Substitutions in a minibinder against a DUF2218 domain-containing protein

The target is a DUF2218 domain-containing protein from Sphingomonadaceae, with the sequence: MFEAEARIATIDSSRYLTEIAKAWVHTYPVRYDALTAEIELPGGQLIMTADGDSLSLRLVGTDHERFDAAKEAVAKHVDRVAEHDTGVRCVWHEIS

The starting binder has the sequence: MTMEDLVEYAREEGDPRVGRKVRRAIERFMEDNEAIWEASTEEERENIMANLAAHYVEEAAEEAANQ

Backbone model:
Amino acid sequence: MFEAEARIATIDSSRYLTEIAKAWVHTYPVRYDALTAEIELPGGQLIMTADGDSLSLRLVGTDHERFDAAKEAVAKHVDRVAEHDTGVRCVWHEIS
Amino acid sequence: MTMEDLVEYAREEGDPRVGRKVRRAIERFMEDNEAIWEASTEEERENIMANLAAHYVEEAAEEAANQ
């Protein structure tokens, strides 16, 4: 079992969440609204929660290589959405 | 099925502007999802490309119909 978390400081957290969810809705199972998202990536389940001041991310998976791939893909999607936002990065913190 | 096969399929819907838009969208997806793609099996990659092509061809056709 692999688990990682990230918290992204942004006042636009709901937009980050919805744009990331939309990027995957046609490829993987996605359930989302403006405040929460659950995405079944090949490397694990991604849970996103938007608070007005931050976006919380949690990824849980069982295959190390695919889990690492999912972390990288999520970080790239955050970078894409944050293209014009200075200093916004997804930094994963491993829990297990 | 390759990315070129999917782009060619999208172009066979008839409008070269649609084909280029679909290719750019698929390329953007691949840039953002490279790590997942690298870790995927050939079957998984084929399914991803088929789903992307179907989605973007339909989206582009709707945009053309609204012009």

All structures and changes in binding described here are computed predictions, and none has been measured.

Where I48→L is made, the binder's predicted affinity is preserved. This position lies in the binder's fourth helix, and leucine rests against target T27 just as isoleucine does. The two side chains are the same size, which may be why they are interchangeable. New contacts elsewhere, with target W24, A70 and H77, bring no clear benefit, and the starting design remains the parent sequence.

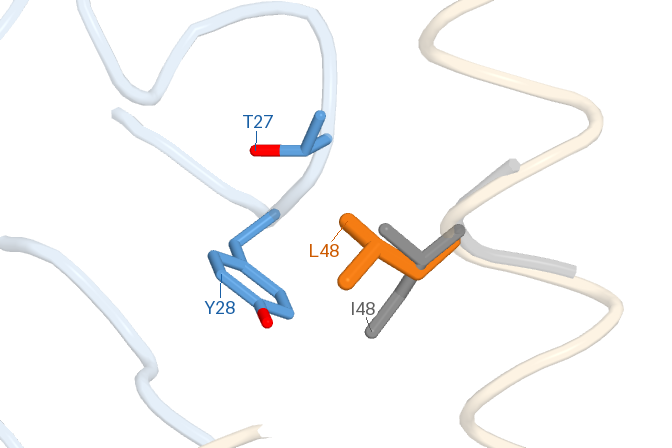
I48→L beside target T27 and Y28, with the old side chain in gray, the new one in orange and the target's residues in blue. Here and below, any dashes link polar atoms that lie close in one sampled model; the description keeps to bonds found in a majority of the models.

Relative to the parent sequence, R28→W is predicted to make a far poorer binder. R28, in the binder's second helix, lies against target R80 despite their shared positive charge. Tryptophan removes that repulsion, yet the binder can no longer be placed reliably on the target, so there are no new contacts to interpret. The substitution is dropped.

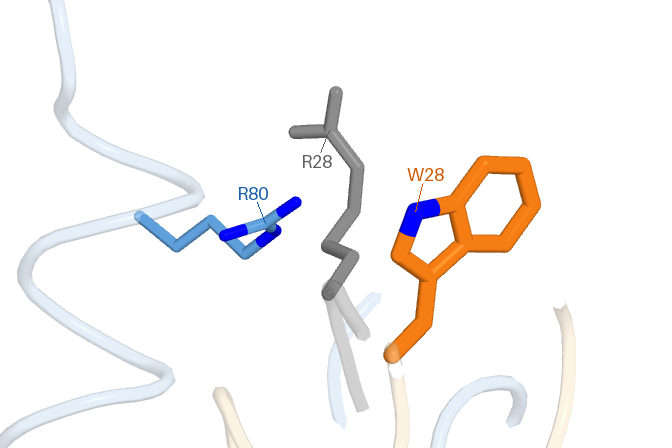
R28→W on the binder, shown with target R80.

The R28→M variant, modelled in complex with the target, appears to be a much weaker binder. Again the contact with target R80 gives way to an uncertain binding arrangement. Methionine is slender and flexible, so bulk alone is an unlikely cause, and the position may instead disfavor nonpolar side chains. The parent sequence keeps R28.

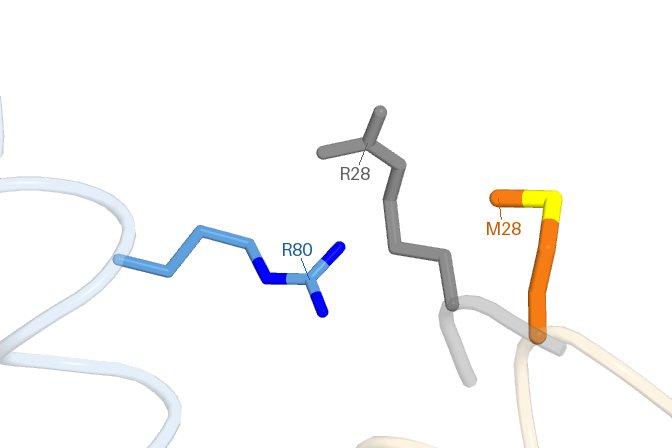
R28→M on the binder, shown with target R80.

With E44→D, the binder is expected to hold the target more loosely than the parent sequence does. Either acid forms a salt bridge from the fourth helix to target R66, but aspartate is one carbon shorter and may need a less favorable geometry to do so. Binder I36 picks up target A69 and A70, and binder N51 hydrogen bonds to the backbone of target T27, without making up the loss. E44 stays.

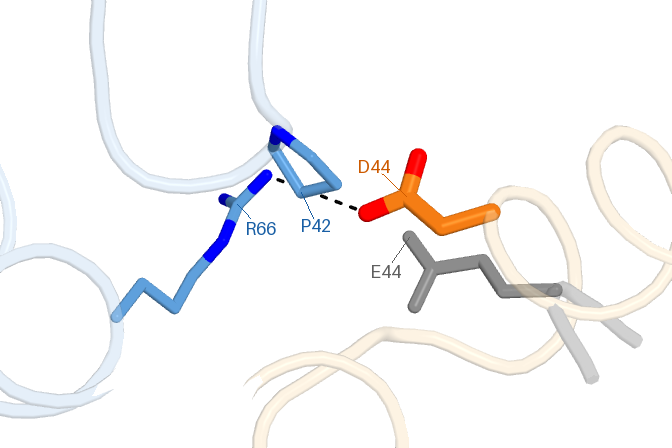
E44→D with target P42 and R66.

In a word, the predicted effect of A39→H is neutral. Alanine, in the binder's third helix, only grazes target E65, R66 and A69. Histidine packs against A69 and makes a backbone hydrogen bond with R66, while binder I36 and I48 gain target A70 and Y28, respectively. The site seems to have room for a larger residue without rewarding it, and histidine is not adopted.

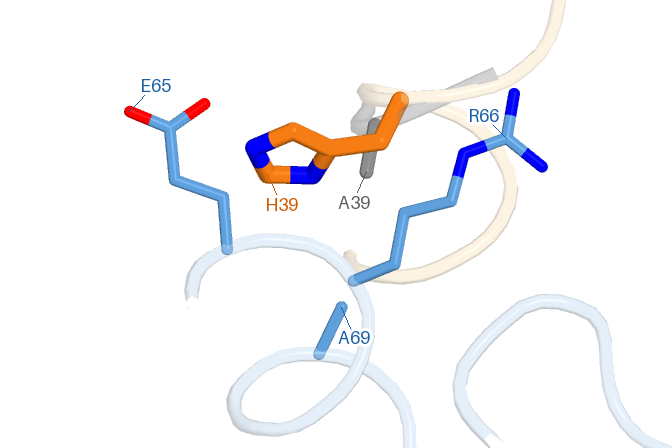
A39→H with target E65, R66 and A69.

The T41→S variant's affinity is estimated to be close to that of the parent sequence. The residue sits in the loop before the binder's fourth helix and makes only glancing contact with target R66 in either form. Serine keeps the hydroxyl, and the missing methyl group apparently contributes little. The parent sequence is unchanged.

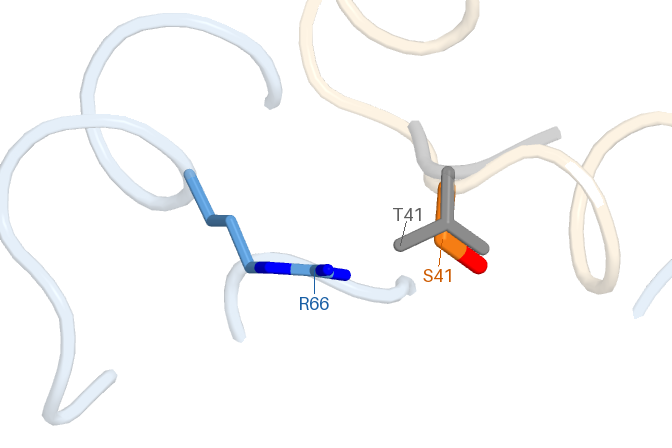
T41→S with target R66.

When L52→S is introduced, the computed affinity holds steady. Leucine, in the binder's fourth helix, just brushes target T27, whereas serine hydrogen bonds to it. A hydroxyl is a natural partner for threonine, but both groups must give up water to pair, which may cancel the benefit. L52 is retained.

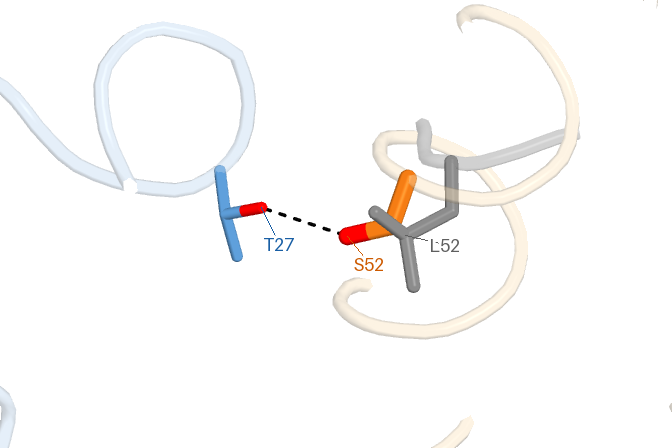
L52→S with target T27.

Compared with the parent sequence, I48→V gives a far better binder in the prediction. Isoleucine contacts target T27, while valine nestles against both T27 and Y28. Binder F29 also reaches target Y28, binder A39 meets target R66, and binder E31 trades its salt bridge with target R80 for a backbone hydrogen bond with target K76. Binder R28 no longer lies against the like-charged R80. Since leucine makes no difference at position 48, the likely explanation is that valine's smaller size lets the binder settle differently on the target's loop. This variant becomes the parent sequence.

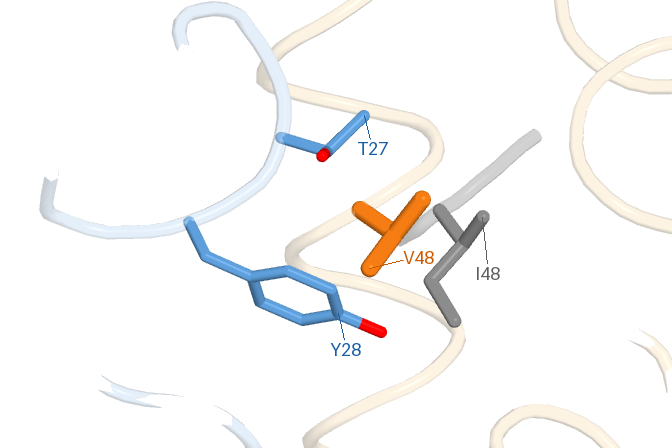
I48→V with target T27 and Y28.

Modelled on this new parent, the R28→E variant looks like a stronger binder. Neither arginine nor glutamate now holds a lasting contact with the target, although binder N33 gains a hydrogen bond to target H77. Glutamate may suit the positive charge around target K76 and R80 from a distance, while keeping the position polar, unlike tryptophan and methionine. Those two were tried alongside I48, however, so the comparison is imperfect. E28 joins V48 in the parent sequence.

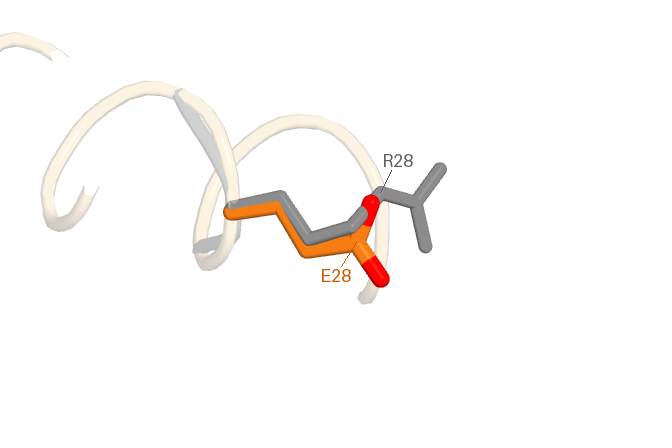
R28→E, with no target residue close enough to be drawn.

The H55→Y variant is predicted to bind about as tightly as the parent sequence. Histidine and tyrosine both reach from the binder's fourth helix to lie against target H26. Either flat ring appears able to supply this contact, with no evident advantage from tyrosine's extra size or hydroxyl, so H55 remains.

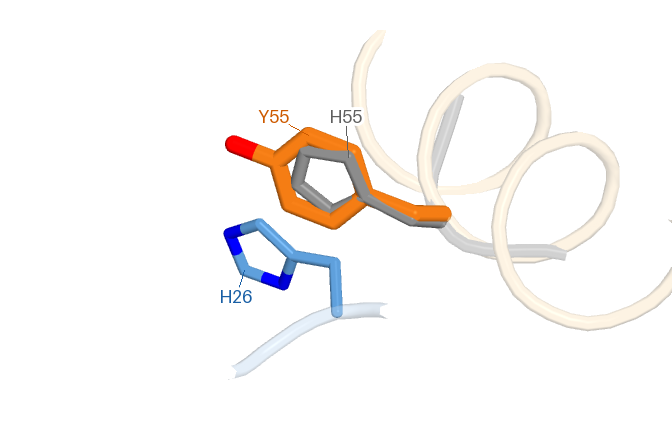
H55→Y with target H26.

The computed verdict on F29→N is much worse. Phenylalanine, in the binder's second helix, covers target T27 and Y28, whereas asparagine scarcely reaches T27. Binder I36 also loses target Y28. New packing of binder N33 against target W24, binder I36 against target A70 and binder L52 against target H26 does not compensate. A small polar amide probably cannot replace a broad nonpolar ring on this loop, and F29 is kept.

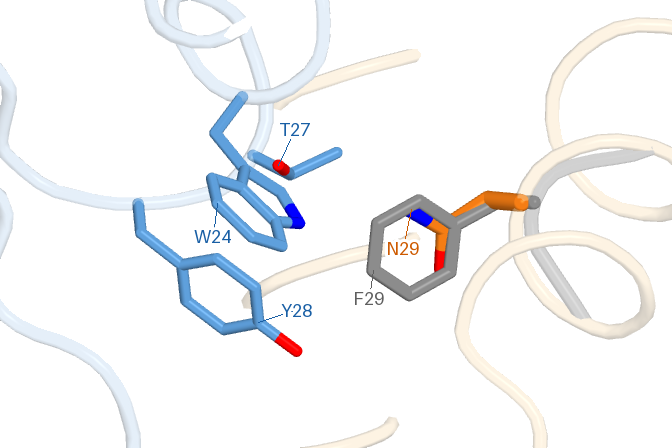
F29→N with target W24, T27 and Y28.

The D15→G variant's affinity is estimated to be higher than that of the parent sequence. The position is in the loop before the binder's second helix, and neither residue engages the target consistently, so the contacts do not explain the gain. Glycine allows backbone angles that other residues disfavor and might ease the turn, but that is conjecture. G15 is carried forward with E28 and V48.

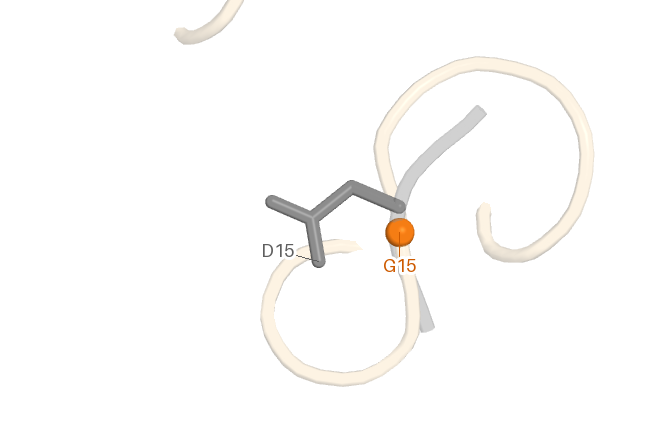
D15→G, with no target residue near enough to appear.

With A39→E in place, the modelled affinity stays about level. In this parent, alanine touches target R66, and glutamate extends the contact to target E65 and A69. Meanwhile binder I36 exchanges target Y28 for A70. The new acid lies by both a positive and a negative target residue, whose effects may offset each other. As with histidine, more contact here yields no clear gain, and A39 stays.

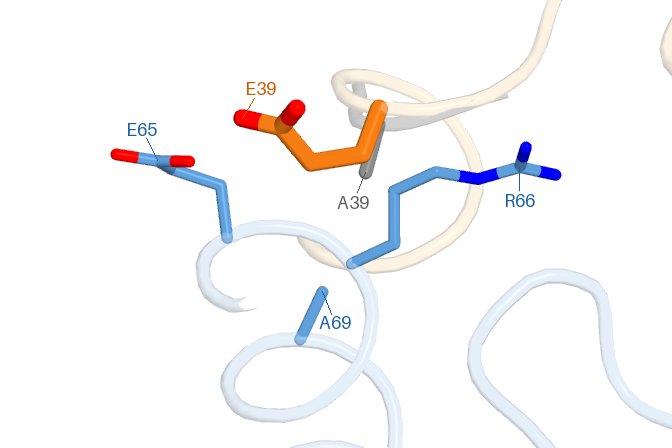
A39→E with target E65, R66 and A69.

Set against the parent sequence, H55→P is expected to produce a poorer binder. Proline gives up histidine's contact with target H26, and binder N51, one helical turn away, loses its hydrogen bond to the backbone of target T27. Binder I36 does gain target W24. Proline lacks both the aromatic ring shared by histidine and tyrosine and the backbone NH that supports a helix, so lost packing and local distortion may both contribute. It is not carried forward.

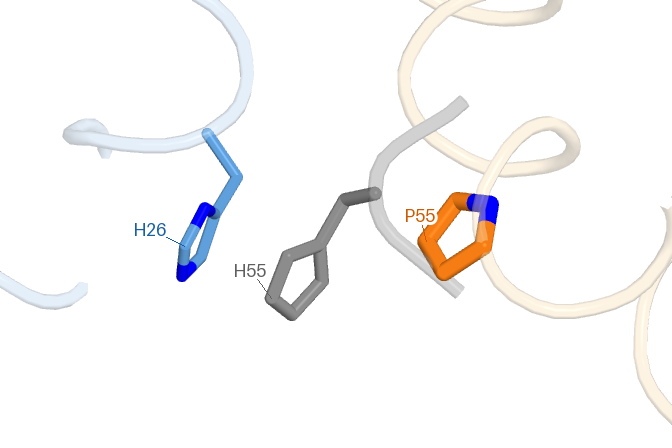
H55→P with target H26.

In the modelled complex, the I36→L variant seems no different in binding strength. Isoleucine, in the binder's third helix, sits among target Y28, P42 and A73. Leucine keeps Y28 and A73, leaves P42 and adds target W24, L41 and A70. Binder D32 and A39 gain backbone hydrogen bonds with target K76 and R66, respectively, and binder E44 meets target P42. This largely nonpolar patch appears to accept either shape, and the parent sequence keeps I36.

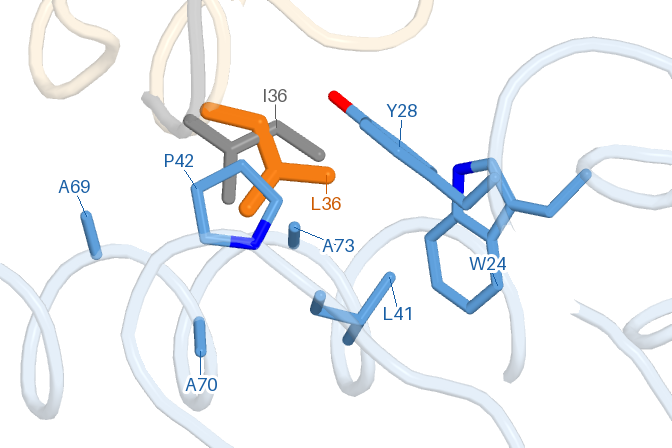
I36→L with target W24, Y28, L41, P42, A69, A70 and A73.

For F29→L, the prediction is a far looser binder than the parent sequence. Leucine still rests on target T27 but loses phenylalanine's contact with target Y28. Taken with the asparagine result, this suggests that nonpolar character alone is insufficient, and that the ring's reach or its aromatic pairing with Y28 matters. F29 again stays.

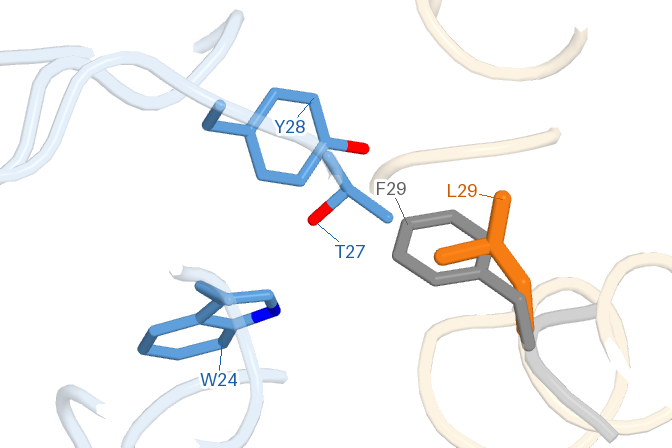
F29→L with target W24, T27 and Y28.

V18→A is best summed up as neutral for predicted binding. The residue belongs to the binder's second helix and has no persistent target contact as either valine or alanine. Trimming it seems to leave the binding surface undisturbed, and the substitution is not adopted.

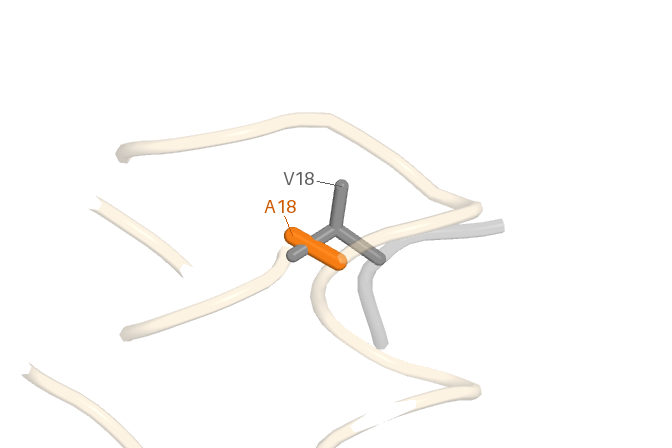
V18→A, with no target residue within drawing range.

The best design overall is D15→G + R28→E + I48→V, which has a confidently modelled interface and is predicted to bind far better than the starting design. Its sequence is: MTMEDLVEYAREEGGPRVGRKVRRAIEEFMEDNEAIWEASTEEERENVMANLAAHYVEEAAEEAANQ

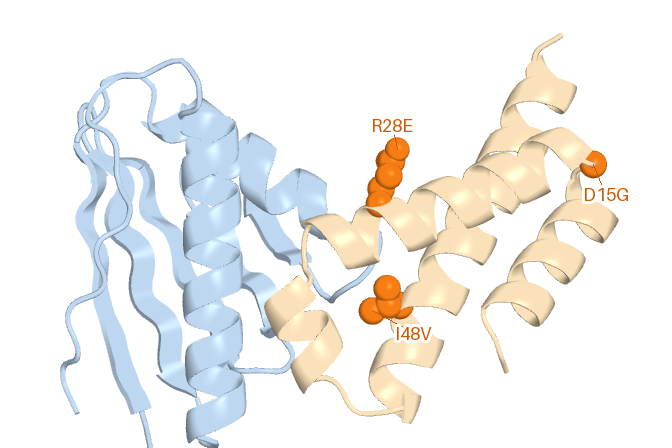
The whole final complex, with the target in pale blue, the binder in pale orange and the substituted residues G15, E28 and V48 as orange spheres.

Above all, the predictions favor a close fit to the target's loop at H26, T27 and Y28. On the binder, that means phenylalanine at 29 and the compact valine at 48, both against target T27 and Y28, and a ring such as histidine or tyrosine at 55 against target H26. Binder N51 hydrogen bonds to this loop's backbone, and binder L52 lies against target T27.

Beside the loop, the predictions favor a branched nonpolar residue at binder position 36, either isoleucine or leucine, for the patch around target Y28 and A73. They prefer glutamate to aspartate at binder position 44 for the salt bridge with target R66. The modelled interface also pairs binder E31 with target K76, binder D32 with target R80, binder N33 with target W24 and H77, and binder A35 with target A69 and E72, though no variant tests those positions. Away from direct contact, binder E28 and G15 are favored.

The binder changes to avoid, on these predictions, are a smaller nonaromatic residue at 29, a shorter acid at 44, proline at 55 and, at least in the starting design, tryptophan or methionine at 28. Enlarging residue 39 or adding a hydrogen bond at 52 is tolerated but brings no predicted gain, so an extra contact is not by itself a reason to expect tighter binding.